Engineering a nanobody against a DUF177 domain-containing protein

The target was a DUF177 domain-containing protein from Verrucomicrobiota, and the sequence used may represent a single domain of it.

Target sequence: MKKHLVIDLASLPEEGKSFAGELSQEIFDLPEGDAQPVGPLVYDLWVQRFSSELLLTGTLSAPFEFTCVRTLHPFVQTIHLEGAAVSVEIGREGELDVTEGLREEVLINFPVDPRCEEGDVPQKCEIDSRYLSVDKVPEDGLPTPPRAGSDDRWSALDKLKDQKDQL

Starting nanobody sequence: QVQLQESGGGLVQAGGSLRLSCAGSGRGFEYYDLAWFRQAPGKEREFVSSITAIDGVTVYRDSVKGRFTIARDNAANAVYLQMNSLKPEDTAVYYCAALLVPIERIYWGQGTQVTVSS

In silico complex, binder last:
């Protein structure tokens, strides 16, 4: 998996160009006691030159393991930026590595006080929270199963990826 | 960046059993939903079974239900497919797959060949 997104300025059209892909989670390089990535940075960006800068707009997604401030249990929350806007200064070279700019945009959007209620799997948060609420026993103790069988979701995503790869 | 490596494939007679293993590497394997797919020669890749990350809910393709069992072991970073009562129509390359739901991207293993002879 690549560790750099490098834009070739000579091949960039005046109106901009779409760039979609993934960057290795290693780009985050976070201290051992902090949140840690559990998957890649996924990007889908429109990249356009404005004067001495590249402007990258679109979506960024990266999943992280946080520690919940209420339950003290680990949970996963994906940092998803639907309207990301990143500017990177253009140097004298014909190529520009924008990886650090994308990394910083994700990191600045970390929750200040991570809470598992905002995480990707609220069912786990409800289970973990049972130690914080002694007034009520959870009904059957189990979350509702996923509505669709994983077959439908897996097959749909498999077909979608094939279409993106053809671009 | 999860990486998947299948093993346990081989040649087996109809009615026999095999256990496929998929070793995961990379941080956060336990957060991935996991699945097995298979692809017979000349056919499209098809879903076989899946297991969710948090609550372990399993789903099976109808043609394998009752014969195949998926299980995960997060301590070992692994997922397994126990295949019993194998039939010639189960002959395929079997792929391990991982999905982290909000990312909406499937990561594939290299595949392992399963051949069931009559």
């Amino acid at each position: 998996m690549k560790k750099h997104l490098v834009i070739d300025l000579a091949s960039l059209p005046e109106e901009g160009k779409s760039f979609a892909g993934e960057l290795s989670q290693e780009i985050f390089d976070l201290p051992e006691g902090d949140a840690q990535p559990v998957g890649p940075l996924v990007y889908d960006l429109w990249v356009q030159r404005f004067s001495s800068e590249l402007l990258l707009t679109g979506t960024l997604s990266a999943p992280f393991e946080f520690t919940c401030v209420r339950t003290l249990h680990p949970f996963v929350q994906t940092i998803h930026l639907e309207g990301a806007a990143v500017s990177v200064e253009i140097g004298r070279e014909g190529e520009l590595d924008v990886t650090e700019g994308l990394r910083e945009e994700v990191l600045i959007n970390f929750p200040v006080d991570p809470r598992c209620e905002e995480g990707d799997v609220p069912q786990k948060c409800e289970i973990d929270s049972r130690y914080l609420s002694v007034d009520k026993v959870p009904e059957d103790g189990l979350p509702t199963p996923p509505r669709a069988g994983s077959d439908d979701r897996w097959s749909a995503l498999d077909k979608l990826k094939d279409q993106k790869d053809q671009l | 960046q999860v990486q998947l490596q299948e093993s346990g494939g081989g040649l087996v007679q109809a009615g026999g059993s095999l256990r496929l293993s998929c070793a995961g590497s990379g941080r956060g394997f336990e957060y991935y939903d996991l699945a097995w797919f298979r692809q017979a020669p000349g056919k499209e890749r098809e879903f076989v079974s899946s297991i969710t990350a948090i609550d372990g809910v399993t789903v099976y393709r109808d043609s394998v239900k009752g014969r195949f069992t998926i299980a995960r072991d997060n301590a070992a970073n692994a997922v397994y497919l126990q295949m019993n009562s194998l039939k010639p129509e189960d002959t395929a390359v079997y792929y391990c797959a991982a999905l982290l739901v909000p990312i909406e991207r499937i990561y594939w293993g290299q595949g392992t060949q399963v051949t069931v002879s009559s």

The site on the target included strand residues such as E22, P63, E65 and T78, loop residues such as V38, P40 and R147, and helical residues such as K124, R153, W154 and L157. Numbering ran sequentially along each chain, without an antibody numbering scheme. All structures and effects on binding described here were predicted by computation, and none was observed experimentally. Each variant was made from the current lead, the best design up to that point, and compared with it.

The first variant carried P102G in the nanobody's CDR3 and ranked far higher than the starting design. The starting nanobody could not be placed reliably on the target, whereas this one adopted a defined pose. G102 only grazed target S61, T78 and D120, so direct contact hardly explained the gain. Proline restricts the backbone, and removing it probably let the loop take a shape that suited the site. This variant became the current lead.

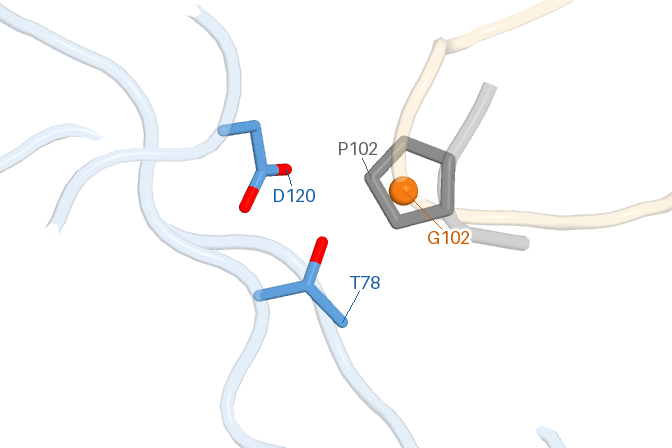
The P102G change near target T78 and D120, with the old side chain in gray, the new one in orange and target residues in blue. In every panel, a dashed line is a polar contact in that particular model; a bond that most other predictions lack is treated as absent in the text.

Y32M in CDR1 and L100I in CDR3 were together predicted to diminish binding sharply. In the lead, Y32 formed a hydrogen bond to the backbone of target V38, and L100 rested against target P63. Methionine lacks the tyrosine hydroxyl, and isoleucine branches closer to the backbone than leucine does. Either difference could have mattered, but the variant had no dependable pose to inspect, and both changes were discarded.

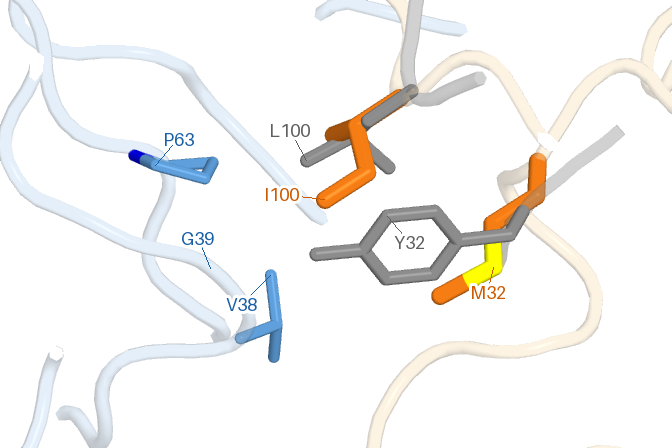
Y32M and L100I, shown with target V38, G39 and P63.

Pairing Y31A with D33Y, both in CDR1, was expected to reduce affinity greatly. Y31 had lain against target V38, E65 and V76 and hydrogen-bonded to E65, while D33 had formed a salt bridge with target R153. Alanine removed the ring and its hydroxyl, and tyrosine replaced a compact negative charge with a bulky neutral group. These losses plausibly explained why no convincing complex emerged, and the pair was dropped.

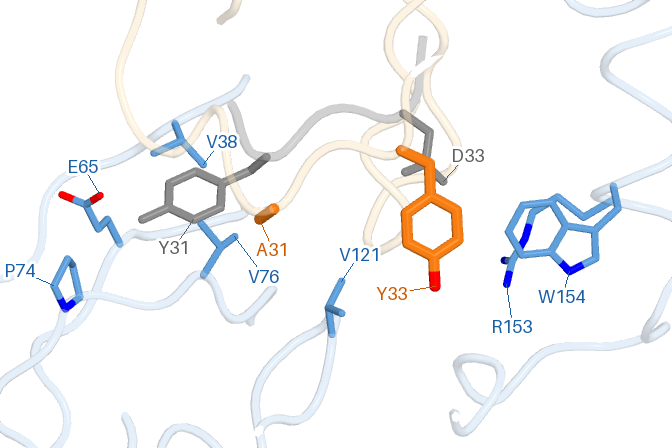
Y31A and D33Y among target residues including V38, E65, V76 and R153.

A variant with D55G in CDR2 and G102P in CDR3 ranked far lower and was set aside. D55 had no consistent partner on the target, and G102 touched it only lightly, yet the defined pose disappeared. The result fitted the idea that proline at 102 constrained CDR3 unfavorably, although a contribution from D55G could not be excluded.

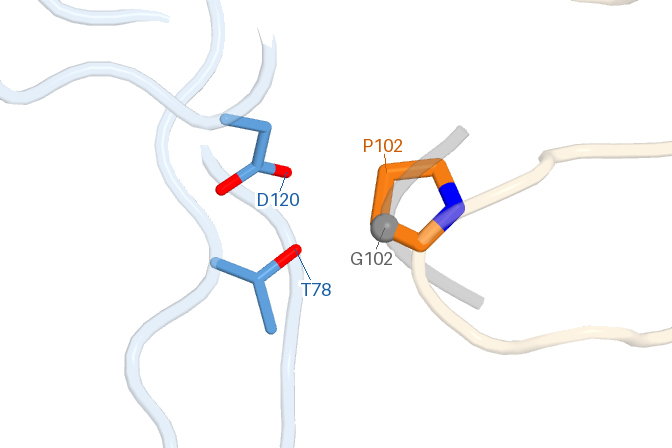
A close-up of G102P with target T78 and D120.

The single CDR1 change L34V was predicted to be tolerated. Leucine and valine both just brushed target W154, so shortening the side chain cost little locally. The nanobody shifted, however, and its I54 and W108 lost their contacts with target V121 and D158, respectively. With no clear gain, the lead stayed as it was.

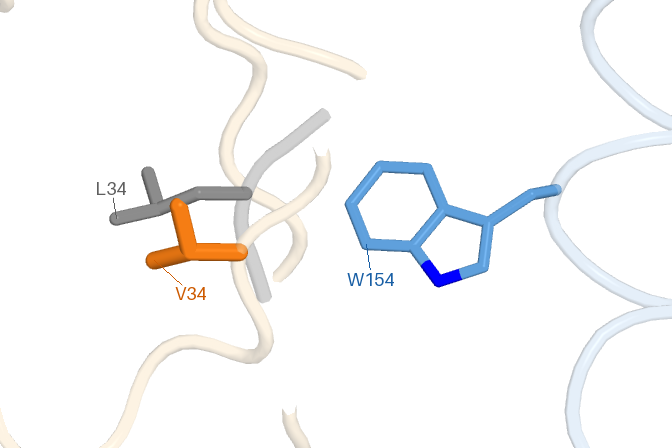
The L34V change and target W154.

Combining L34S in CDR1 with R105Y in CDR3 was predicted to boost binding. Serine, like leucine, made only marginal contact with target W154. R105 had lain against target E22 and V42 and formed a salt bridge with E22, but it also sat near the positive charge of target K164. Y105 instead contacted target M1, E22 and P40. Nanobody Y107 gained a contact with target M1, while nanobody Q1 lost its contact with that residue and its backbone hydrogen bond to target Q25. Aromatic packing and relief of charge repulsion may have outweighed the lost salt bridge, though this comparison did not separate the two changes. Both were carried forward.

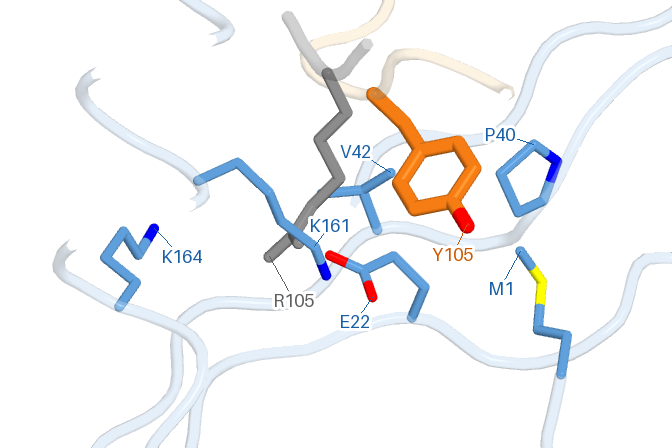
R105Y with target residues including M1, E22, P40, V42 and K164.

With A35I in CDR1 and S50N in CDR2, predicted affinity decreased. The small side chains of A35 and S50 had both fitted against target W154, whereas I35 merely skimmed target L157 and N50 scarcely reached target R153. The pose moved, separating nanobody F37 and A97 from target W154 and nanobody L99 from target R153, although nanobody T52 gained a contact with target R147. The larger side chains probably crowded the space occupied by the tryptophan. Neither was kept.

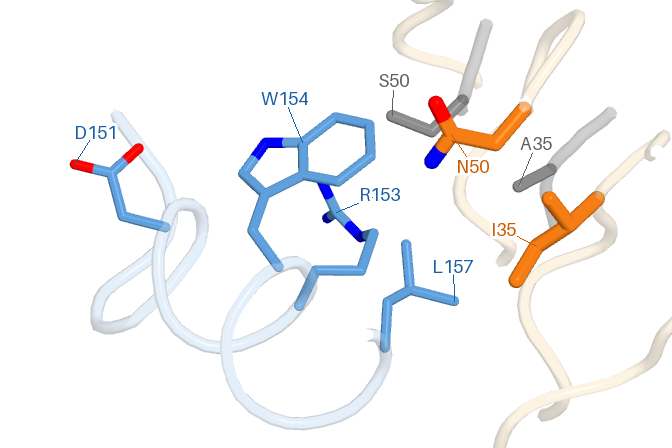
A35I and S50N, drawn with target D151, R153, W154 and L157.

V59Q in CDR2 left the ranking essentially unchanged. Valine had made a glancing contact with target D151, and glutamine made similarly faint contacts with target S150 and D151. The position appeared to lie at the rim of the interface, where a polar side chain was acceptable but added little. The current lead retained valine.

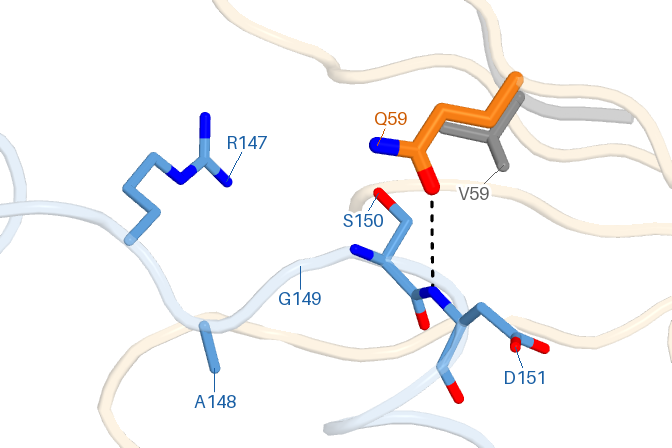
V59Q and the target segment from R147 to D151.

The combination of I54L in CDR2 and L99G in CDR3 was predicted to be advantageous. I54 had contacted target V121 and K124, and the differently branched leucine lay against target Q123 and K124. L99 had packed against target R153, W154 and L157; glycine gave up that packing but formed a backbone hydrogen bond to R153. Nearby, nanobody L100 gained a contact with target V38, while nanobody Y107 lost the one with target M1. A more flexible CDR3 may have settled more favorably on the surface, but the benefit could not be assigned to either change alone. The variant became the current lead.

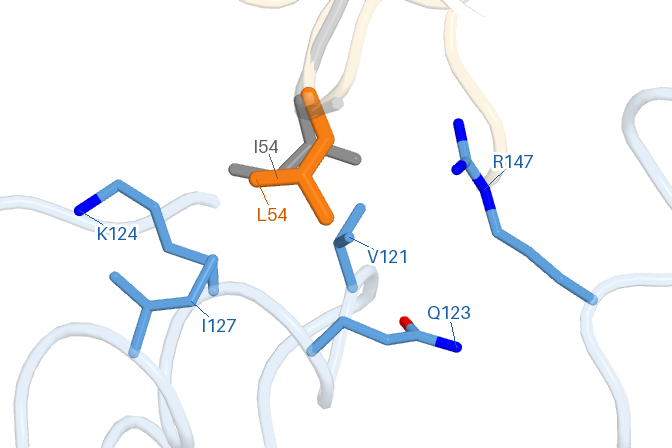
A close-up of I54L with target V121, Q123, K124, I127 and R147.

S34D in CDR1 together with I103E in CDR3 was predicted to be severely damaging. S34 had been at the fringe of target W154, while I103 had covered target P40, P63 and T78, a largely nonpolar patch. The variant had no reliable placement. Burying a carboxylate against that patch would be costly, and an aspartate near the tryptophan might also have been unfavorable. Both changes were rejected.

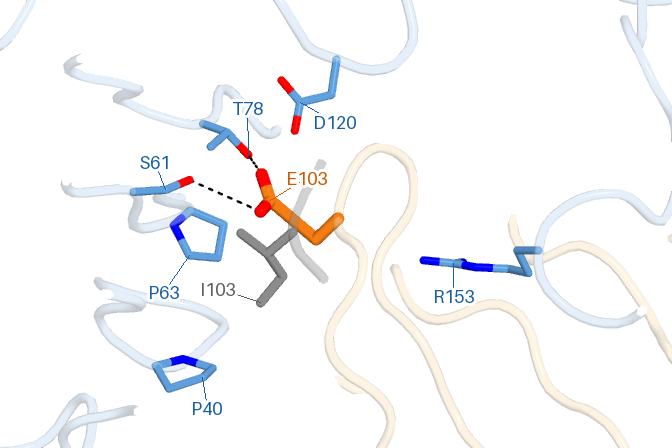
I103E among target residues including P40, P63 and T78.

The CDR2 change S50N, this time made alone, ranked far lower. Serine had sat snugly against target W154, and with asparagine the complex was no longer well defined. This isolated S50N as harmful in the current lead, probably because there was little room for an amide beside the tryptophan ring. The earlier pairing with A35I had suffered less, but it was made on a different lead, so the two results were not directly comparable. Serine stayed.

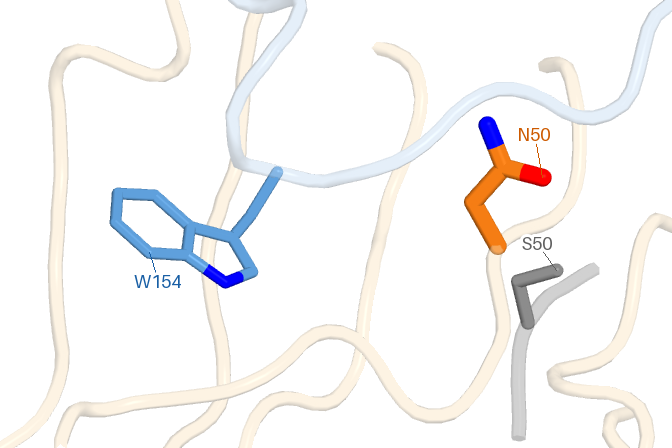
The S50N change beside target W154.

Introducing Y31K and S34Y into CDR1 caused a large decrease in predicted affinity. Y31 had hydrogen-bonded to target E65 and lain against E65 and V76, while S34 had hardly touched target W154. Lysine might in principle pair with the glutamate, but it cannot supply a flat aromatic surface, and tyrosine at 34 added considerable bulk. No trustworthy pose remained to distinguish these explanations, and the lead was unchanged.

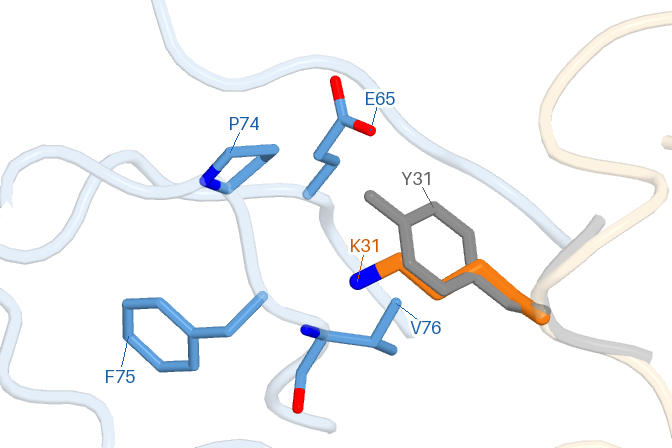
Y31K with target E65, P74, F75 and V76, the variant being superimposed on the lead's pose.

Y105R, which restored the original CDR3 residue, was expected to reduce affinity substantially. Arginine regained the salt bridge with target E22 and the contact with target V42, but gave up the tyrosine's contacts with target M1 and P40. Elsewhere, nanobody L54 lost target K124. New contacts from nanobody Q1 to target M1, and from V101 and the G102 backbone to target D120, did not compensate. This single change showed that tyrosine was favored at 105, probably because its ring suited the nonpolar methionine and proline, and Y105 was retained.

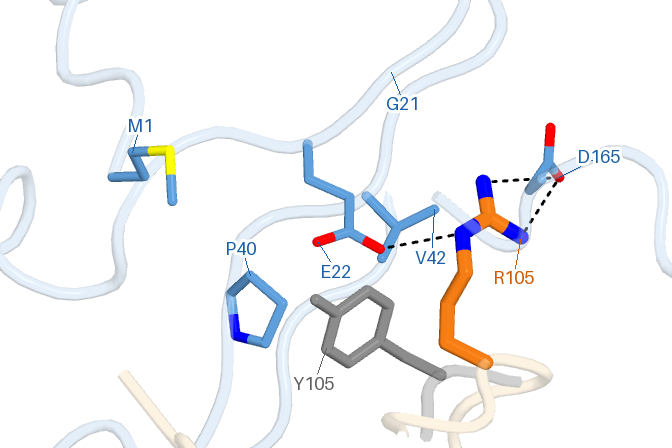
Y105R, shown with target residues including M1, E22, P40 and V42.

A variant bearing L100E and V101Y in CDR3 ranked far below the current lead and was discarded. L100 had packed against target V38 and P63, whereas V101 had only loosely approached target D120, V121, R147 and R153. The variant could not be positioned with confidence. A charge at the hydrophobic contact was a likely cause, although the large ring at 101 might also have disturbed the loop.

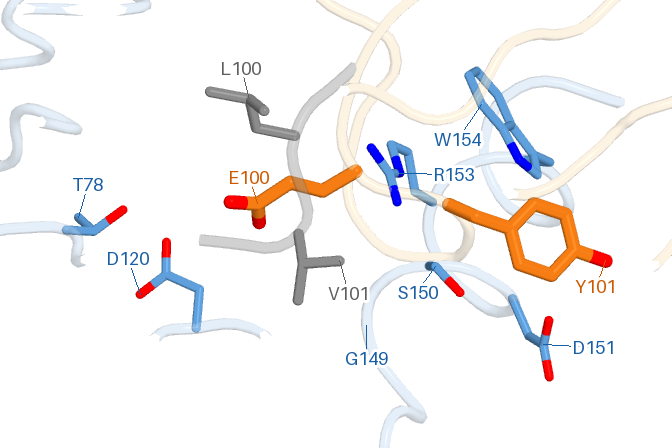
L100E and V101Y overlaid on the lead's pose, with target residues including T78, D120, R153 and W154.

Y107H in CDR3 was predicted to be tolerated, with little effect on ranking. Tyrosine had rested on target P40, and the smaller histidine barely reached it. Close packing at this position therefore seemed dispensable, but histidine offered no advantage and was not adopted.

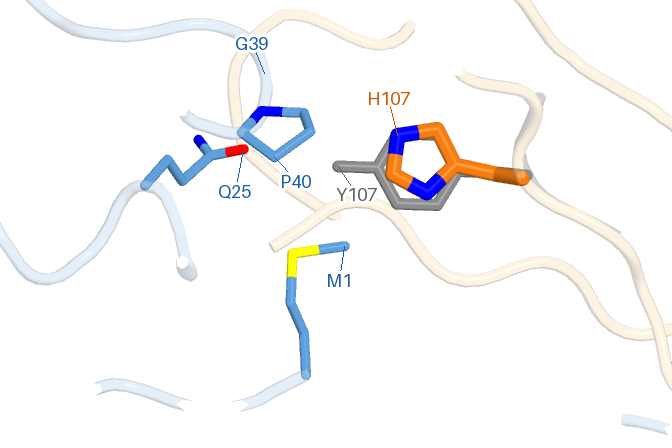
A close-up of Y107H with target M1, Q25, G39 and P40.

G102K and Y105R, both in CDR3, were together predicted to diminish binding. Lysine lay against target T78 and D120, which glycine had only grazed, while arginine again exchanged target M1 and P40 for V42 and a salt bridge with E22. The penalty was smaller than for Y105R alone on the same lead, suggesting that lysine recovered some of the loss. The pose also survived without glycine at 102, which implied that the earlier difficulty lay with proline in particular. Neither change was carried forward.

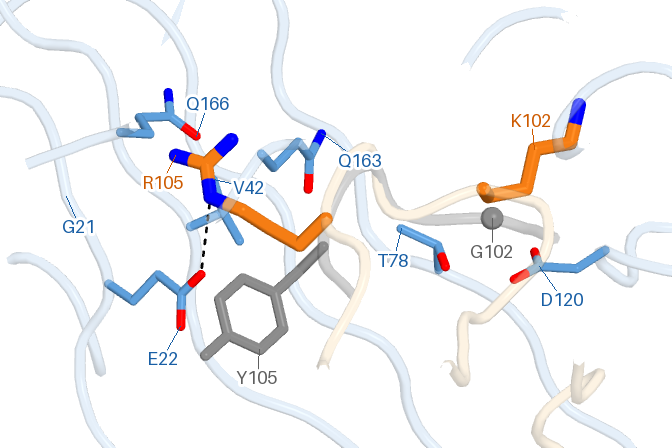
G102K and Y105R among target residues including E22, V42, T78 and D120.

The best design overall carried L34S, I54L, L99G, P102G and R105Y. It ranked far higher than the starting nanobody, and its interface was predicted with confidence.

Final nanobody sequence: QVQLQESGGGLVQAGGSLRLSCAGSGRGFEYYDSAWFRQAPGKEREFVSSITALDGVTVYRDSVKGRFTIARDNAANAVYLQMNSLKPEDTAVYYCAAGLVGIEYIYWGQGTQVTVSS

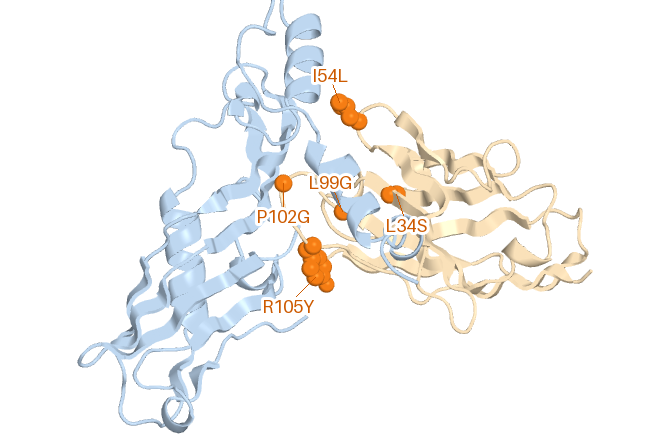
The whole final complex, with the target in pale blue, the nanobody in pale orange and the side chains that differ from the starting design as orange spheres.

The predictions favored a binder that held the target's strands and adjoining loop with aromatic and aliphatic side chains. Nanobody Y31 and Y32 combined packing with hydrogen bonds to target E65 and the V38 backbone. Hydrophobic L100 and I103 covered target V38, P40, P63 and T78, although the evidence for these four nanobody positions came from paired changes. Tyrosine at 105 was clearly preferred to arginine. Around target W154, the favored arrangement was small residues at nanobody positions 35 and 50 beside the framework rings of F37 and F47. Charges were matched by nanobody D33 with target R147 and R153, and by nanobody R27 with target E32. Leucine at 54 and glycine at 99 were favored as a pair, while positions 59 and 107 allowed some variation.

The changes to avoid, according to the predictions, were proline at 102, asparagine at 50 and arginine at 105. With less certainty, they also argued against acidic residues at 100 or 103, added bulk at 35 or 101, aspartate or tyrosine at 34, and the loss of the CDR1 tyrosines or D33.